Client: My target is a eumetazoan phosphomevalonate kinase: MGSIRHFVVIISGKRKSGKDYISSKLLACLGPNKCAILPLSGPLKKQYAKDHNLDFDRLLDATEYKEHYRQDMIQWGEEKRNQDPGYFCRLATEGEGSEKDIWIISDARRLSDVVYFRDKYKEDVITIRVEADLSVRQQRGFVFTEGIDDAESECGLDSGCNWDIVIYNNNNQEKLEDSISKILKRIPSTS

The starting design is a 64-residue minibinder: QSDEEIIDFFLQLLDNGNKKQFIKYYRKFRKSGDKSLTYQIYIILQMYLEEQNEDFDFFDDFFQ

Predicted starting complex, target first:
């Protein structure tokens, strides 16, 4: 039987928007027995190391070993996505945590990542964009970093996607709690 | 304590910038805590570190 039904929550936002905090709060509220965060980046790094006969543990490290392979790993990942836009999404749905009823995807970087889940899971997907004013992000420690914040992996969802919910996270705890409650109401196992 | 309380405890440490305390309690929790929850707490830390542009990685339980 392969028909375990999953509900997919896609959460997107810029660095210091609070998207990772919201993802983690949703996990806390839903419980780790029912819900898991499925990272897309983990399968990419693990598969790259396997395909290139490299030490995966060192690729997770901020050493010269990781920096030596950084550009090649980025280009390799792009090549894989060009051949199969859903490759890393599929690997994530087959990995650790994928047995849970509810999946949180918080590191989607491209429209094709969103399309993969929408096409496969249809109405069992909700897409959420988390916005925060630049000044608020800066208060949270955001410092624009050339080569990262202007990269496709950070800017690829700035346009072209219709979000089911847009959240404005500008240091208002009551509004943040209301937004989390709104999301929870859209997830089947909480109603 | 409940799973929600455990996750909130770790989130509060990150909110306060207490990365060293997070790692200290994570290592302690890893020894005796639920394996599925331990993995999710690890993912929470990795997301936080990536957001900071900090490639600081202490170990690799992510794939173990």
């Amino acid at each position: 039987m392969g028909s375990i039904r999953h509900f997919v929550v896609i959460i997107s936002g810029k660095r210091k928007s609070g998207k990772d905090y919201i993802s983690s709060k949703l996990l806390a509220c839903l419980g780790p027995n029912k819900c898991a965060i499925l990272p897309l980046s983990g399968p990419l790094k693990k598969q790259y190391a396997k395909d290139h006969n490299l030490d995966f543990d060192r690729l997770l490290d901020a050493t010269e070993y990781k920096e030596h392979y950084r550009q090649d790993m980025i280009q390799w990942g792009e090549e894989k996505r060009n051949q199969d836009p859903g490759y890393f999404c599929r690997l994530a749905t087959e990995g650790e945590g994928s047995e849970k009823d509810i999946w949180i995807i918080s590191d989607a970087r491209r429209l094709s990542d969103v399309v993969y889940f929408r096409d496969k899971y249809k109405e069992d997907v909700i897409t959420i964009r988390v916005e925060a004013d630049l000044s608020v992000r800066q208060q949270r420690g955001f410092v624009f970093t050339e080569g990262i914040d202007d990269a496709e992996s950070e800017c690829g969802l700035d346009s072209g996607c219709n979000w089911d919910i847009v959240i404005y996270n500008n240091n208002n705890q009551e509004k943040l709690e209301d937004s989390i409650s709104k999301i929870l109401k859209r997830i089947p196992s909480t109603s | 304590q409940s799973d929600e309380e455990i996750i909130d405890f770790f989130l509060q440490l990150l909110d306060n910038g207490n990365k060293k305390q997070f790692i200290k309690y994570y290592r302690k929790f890893r020894k005796s805590g639920d394996k599925s929850l331990t993995y999710q707490i690890y993912i929470i830390l990795q997301m936080y570190l990536e957001e900071q542009n900090e490639d600081f990685d202490f170990f690799d339980d992510f794939f173990q």

Where does it sit?

Consultant: Binder helix 1 lies against the target helix bearing S24, K25, L27 and A28. Helix 3 runs from target K100, past strand residue I37, to the R15 and K16 loop, and the binder's tail reaches target L60 and K66. All structures and effects on binding here are computed predictions, not laboratory measurements.

Client: What do I7E, L11K and Q40M do together?

Consultant: Binder I7 touches target L27 and A28; L11 meets target Y21, S24 and K25; Q40 lies against target L27, A36 and I37, hydrogen bonding to the I37 backbone. With I7->E, L11->K and Q40->M, predicted affinity falls sharply, and no reliable pose emerges. Burying charges and losing that hydrogen bond could both contribute.

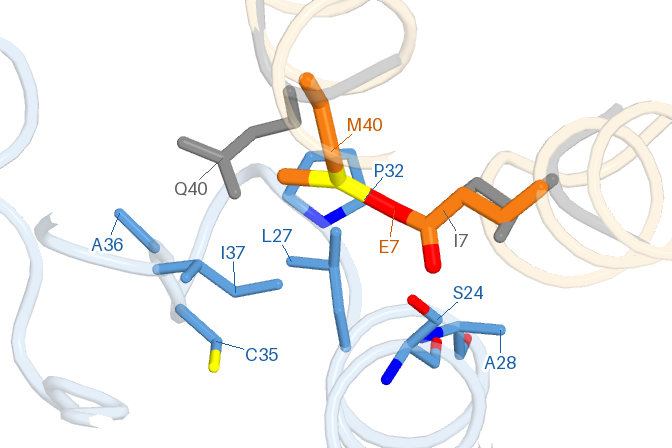
Q40->M and I7->E overlaid on the earlier pose near target L27, A28 and I37, with old side chains gray, new ones orange and target residues blue. The close-ups each come from a single predicted structure, whose polar contacts are dashed; only those that persist from model to model count as bonds in the text.

Client: And F58->D?

Consultant: Binder F58, in the tail, has no stable contact. The variant performs about like the baseline. The pose shifts, but aspartate finds no partner either, which may explain the tie.

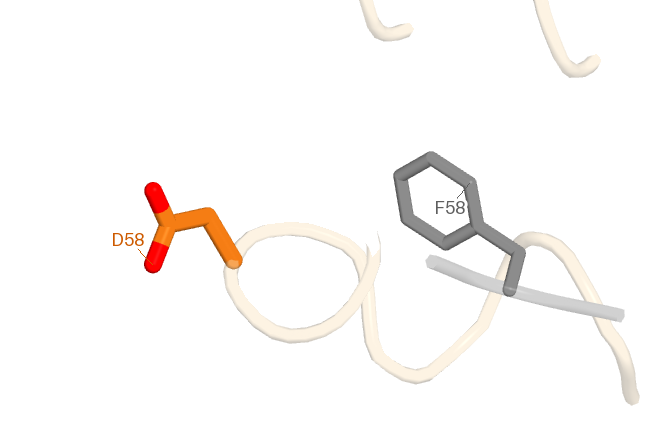
F58->D, with the old binder overlaid on the new pose and no target residue nearby.

Client: What about I44->F, F62->R and F63->Y?

Consultant: I44, on helix 3, touches target S24, while neither tail phenylalanine has a steady partner. This variant underperforms in silico. F44 meets target L27, R62 meets target T63, and Y63 stays free. The shifted pose gains some contacts but loses binder D8's salt bridge to target K25. The larger ring may displace the helices, though its effect isn't isolated.

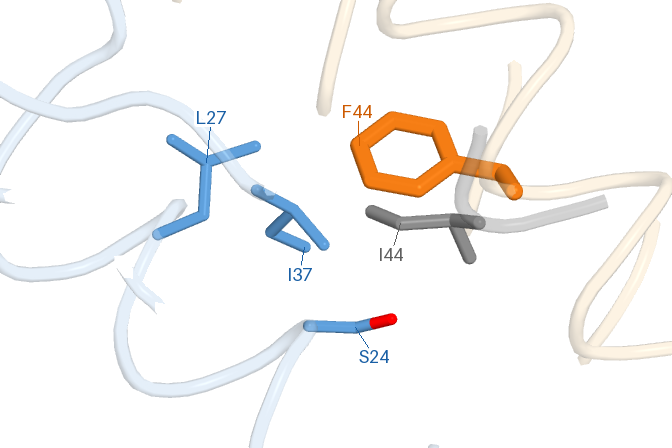
I44->F beside target S24, L27 and I37.

Client: How does F56->L fare?

Consultant: Binder F56, in the tail, lacks a steady contact, and predicted affinity is essentially unchanged. Leucine is equally unengaged, although binder F59 reaches target L60 as the pose moves. The starting design remains the baseline.

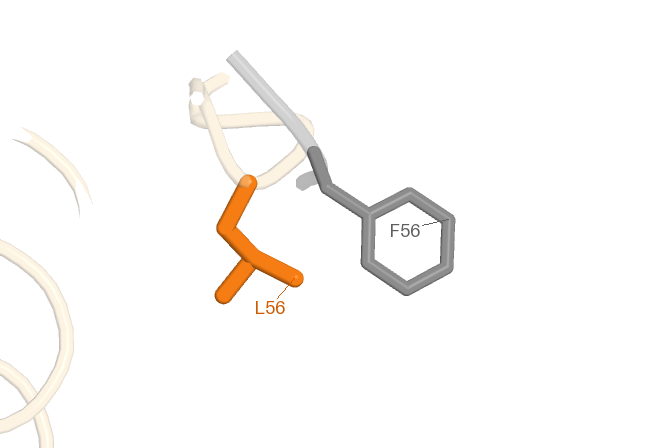
F56->L, with no target residue close enough to draw.

Client: Suppose helix 3 takes S36->D, Y39->F and I43->V?

Consultant: S36 hydrogen bonds to target K100, Y39 rests against target E96, and I43 covers target I37 and P39. The variant outperforms in silico and becomes the baseline. D36 forms a salt bridge with K100 despite nearby target E99, while F39 and V43 keep the old partners in a shifted pose. The charge pair plausibly helps, but the three substitutions share the credit.

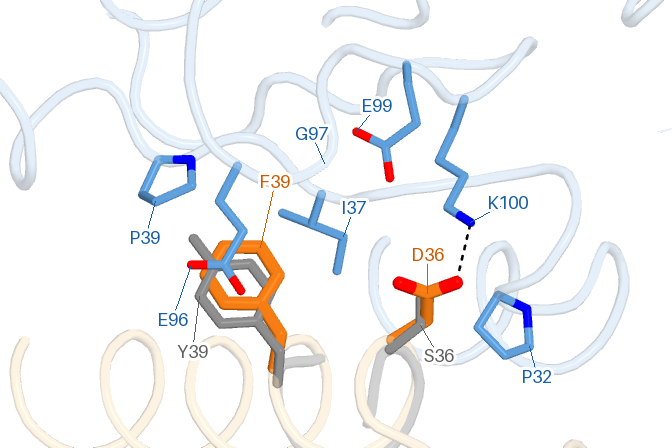
S36->D and Y39->F near target E96, E99 and K100.

Client: What happens with E4->K?

Consultant: E4, on helix 1, touches target A28. Predicted affinity rises, so the substitution is kept. Lysine still touches A28 and sits near the like-charged target K25, so the contacts don't explain the gain.

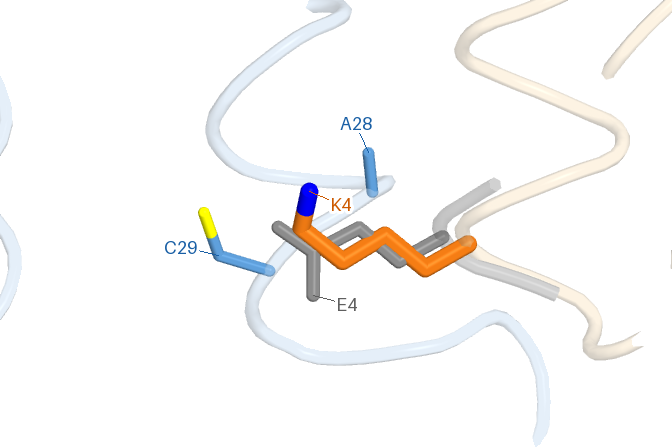
E4->K beside target A28 and C29.

Client: And D3->Q, E51->N and F56->L together?

Consultant: D3, on helix 1, touches target P32. E51, on helix 3, lies against and hydrogen bonds with target R15 and K16, near target D20. Binder F56 is free. The variant underperforms in silico. The pose shifts, Q3 keeps its partner, and L56 grazes target K45. N51 retains the hydrogen bonds but loses the packing, perhaps because it is shorter; that may account for the drop.

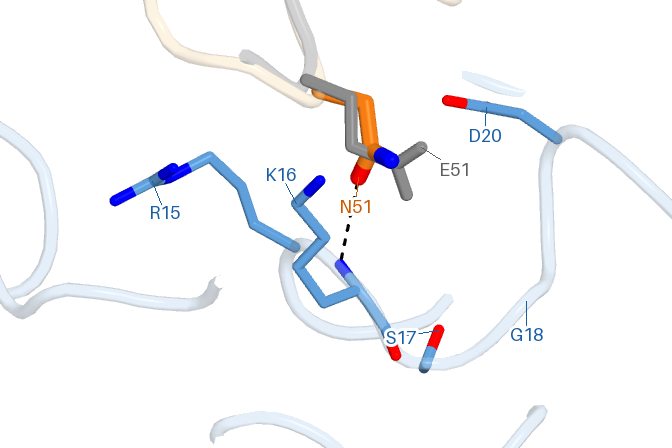
E51->N near target R15, K16 and D20.

Client: What does F58->V do?

Consultant: In this baseline, binder F58 touches target M73. Predicted affinity holds about level. Valine meets target K45 instead, and binder E51 loses its packing against target R15. The ring seems dispensable.

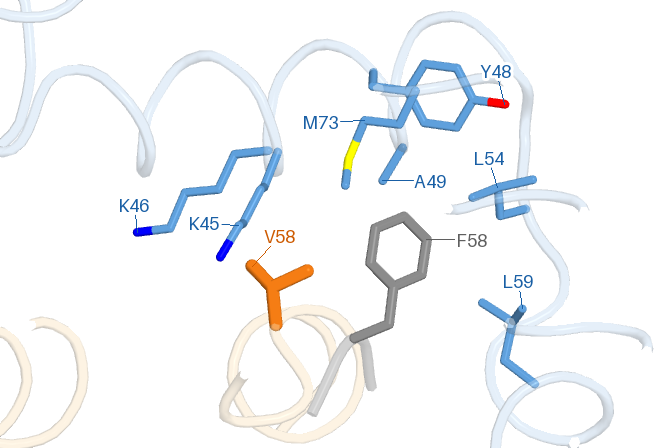
F58->V near target K45, L59 and M73.

Client: And F58->L?

Consultant: Replacing that same ring beside target M73 again makes little difference in silico. Leucine only brushes target K66, suggesting that this position contributes little. F58 stays.

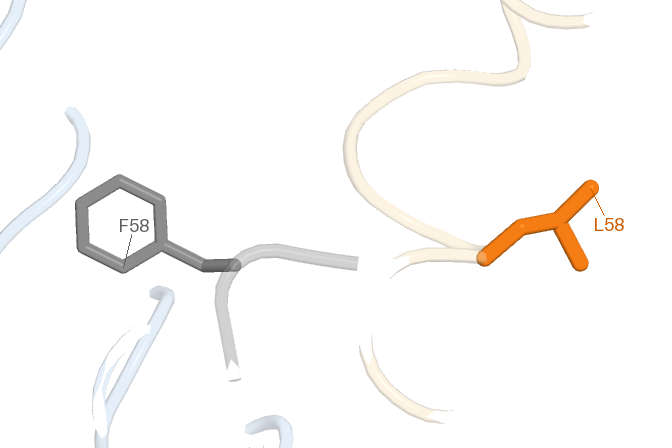
F58->L, with the old binder overlaid on the new pose and no target residue in drawing range.

Client: How about I44->H?

Consultant: Binder I44 sits against target S24. Predicted affinity falls steeply. Histidine keeps that contact and adds a hydrogen bond to S24, but the pose moves and binder I7 leaves target A28. As with phenylalanine, a ring probably fits poorly where the compact, branched isoleucine sits, and a hydrogen bond doesn't make up for it.

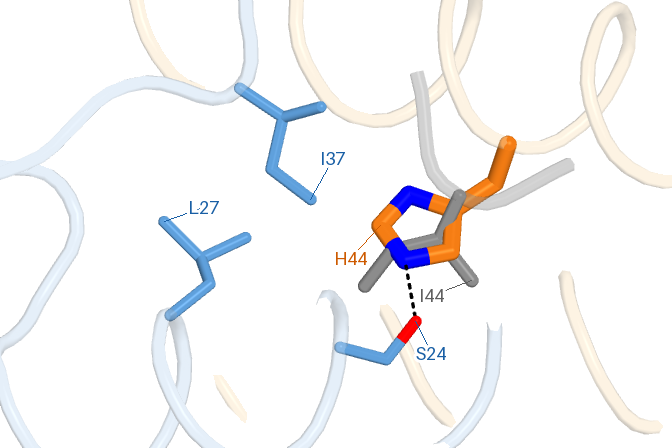
I44->H beside target S24, L27 and I37.

Client: What comes of F62->G?

Consultant: Binder F62 now touches target A49. The variant outperforms in silico and is the new baseline. Glycine has no steady contact, but in the shifted pose binder F56 settles against target L59, K66 and Y69, while binder F59 leaves target L59. Removing a ring or freeing the backbone may let the tail seat better.

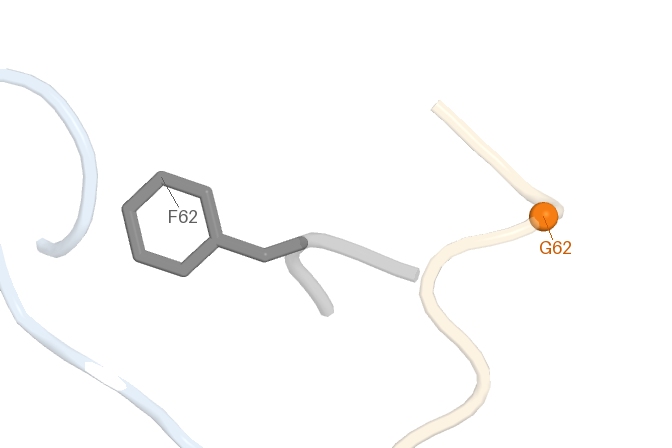
F62->G, with the old binder overlaid on the new pose and no target residue nearby.

Client: What about E51->D, N53->L and D57->L?

Consultant: E51 hydrogen bonds with target R15 and K16. In the tail, N53 hydrogen bonds with target R70 and T145, and D57 pairs with target K66. The variant roughly matches the baseline. D51 gains a salt bridge to K16, and L53 contacts target R15, T145 and I148. However, L57 cannot keep the K66 bridge, and binder F56 loses target L59 and Y69. Gains and losses may cancel.

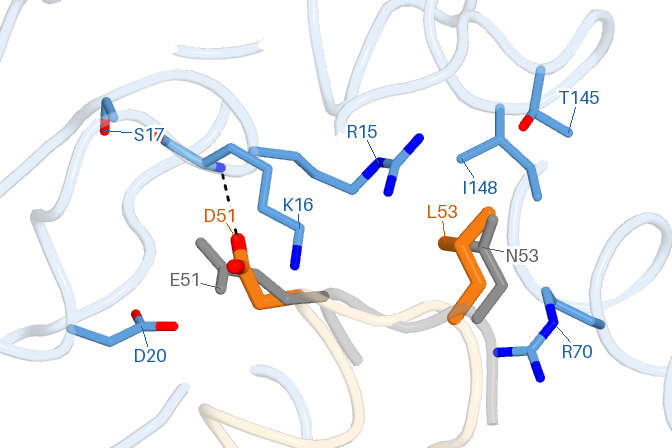
E51->D and N53->L among target R15, K16, R70, T145 and I148.

Client: And Q64->R?

Consultant: The binder's terminal Q64 hydrogen bonds through its backbone to target K46. Predicted affinity hardly moves. Arginine only skims target K46 and E96, probably too loosely to matter. Elsewhere, binder E50 gains a salt bridge to target R109, and binder D55 leaves target R70.

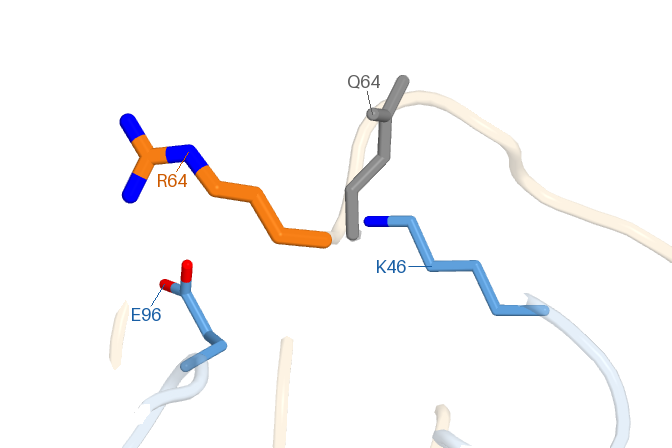
Q64->R near target K46 and E96.

Client: What does N53->L do alone?

Consultant: Binder N53 lies against target R70 and hydrogen bonds to it and to target T145. The result is about even in silico, so N53 stays. Leucine keeps the backbone bond to R70 and swaps the T145 bond for packing against target R15, T145 and I148, apparently a fair trade.

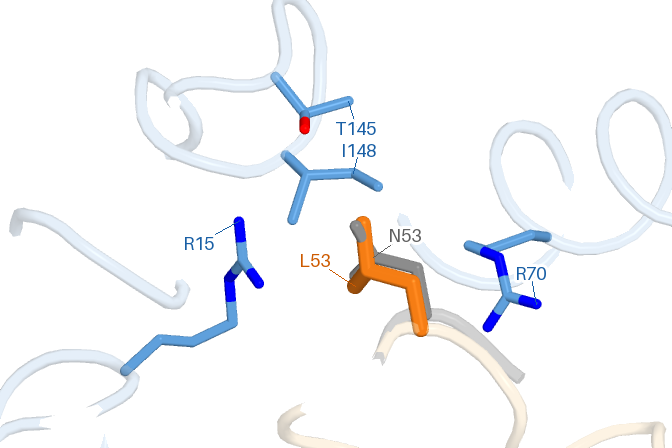
N53->L among target R15, R70, T145 and I148.

Client: How does D36->P fare?

Consultant: Binder D36 makes the salt bridge with target K100. This variant underperforms in silico by a wide margin. Proline scarcely reaches K100, and the pose shifts, although binder K35 pairs with target E96. The lost bridge and proline's constraint on the backbone are both plausible causes.

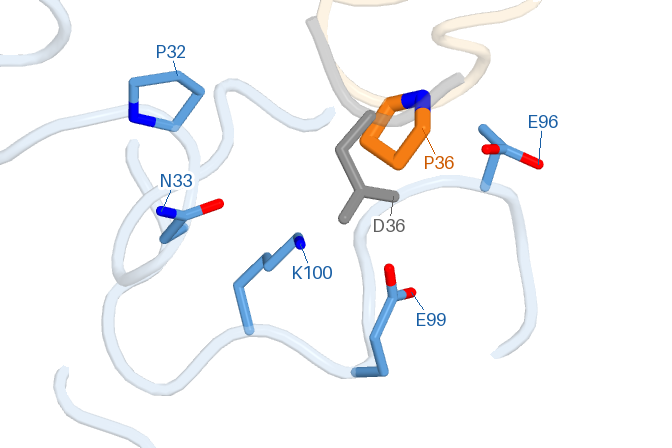
D36->P near target E96, E99 and K100.

Client: Which design comes out best?

Consultant: The one carrying E4->K, S36->D, Y39->F, I43->V and F62->G, which far outperforms the start in silico and has a confidently modelled interface: QSDKEIIDFFLQLLDNGNKKQFIKYYRKFRKSGDKDLTFQIYVILQMYLEEQNEDFDFFDDGFQ

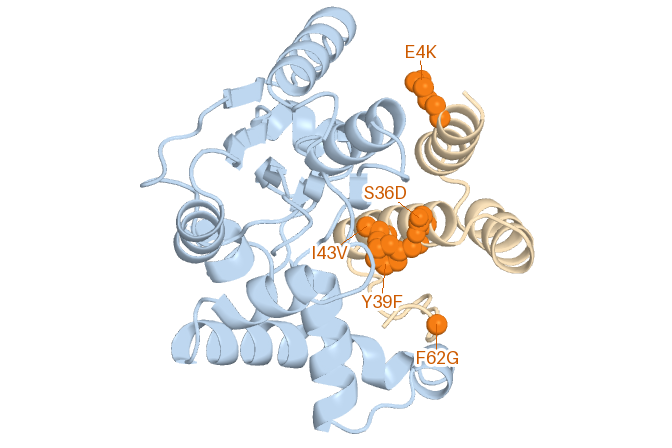
The final complex, with the target pale blue, the binder pale orange and side chains that differ from the start as orange spheres.

Client: So what does this target want from a binder?

Consultant: The predictions favor a nonpolar core: binder I7 and L11 against the target helix spanning S24 to A28, and binder V43 and M47 over target I37, whose backbone hydrogen bonds with binder Q40. At binder position 44, they prefer isoleucine to either ring tried.

Around that core, they favor polar partners: binder D8 for target K25, D36 for target K100, and an acidic residue at 51 beside target K16. Lysine is preferred at binder position 4, for unclear reasons. In the tail, glycine at 62 is favored, with binder F56 nestled among target L59, K66 and Y69, while positions 53, 58 and 64 tolerate the substitutions tried.

They argue against rings at binder position 44, proline at 36, and charging 7 and 11 while replacing Q40.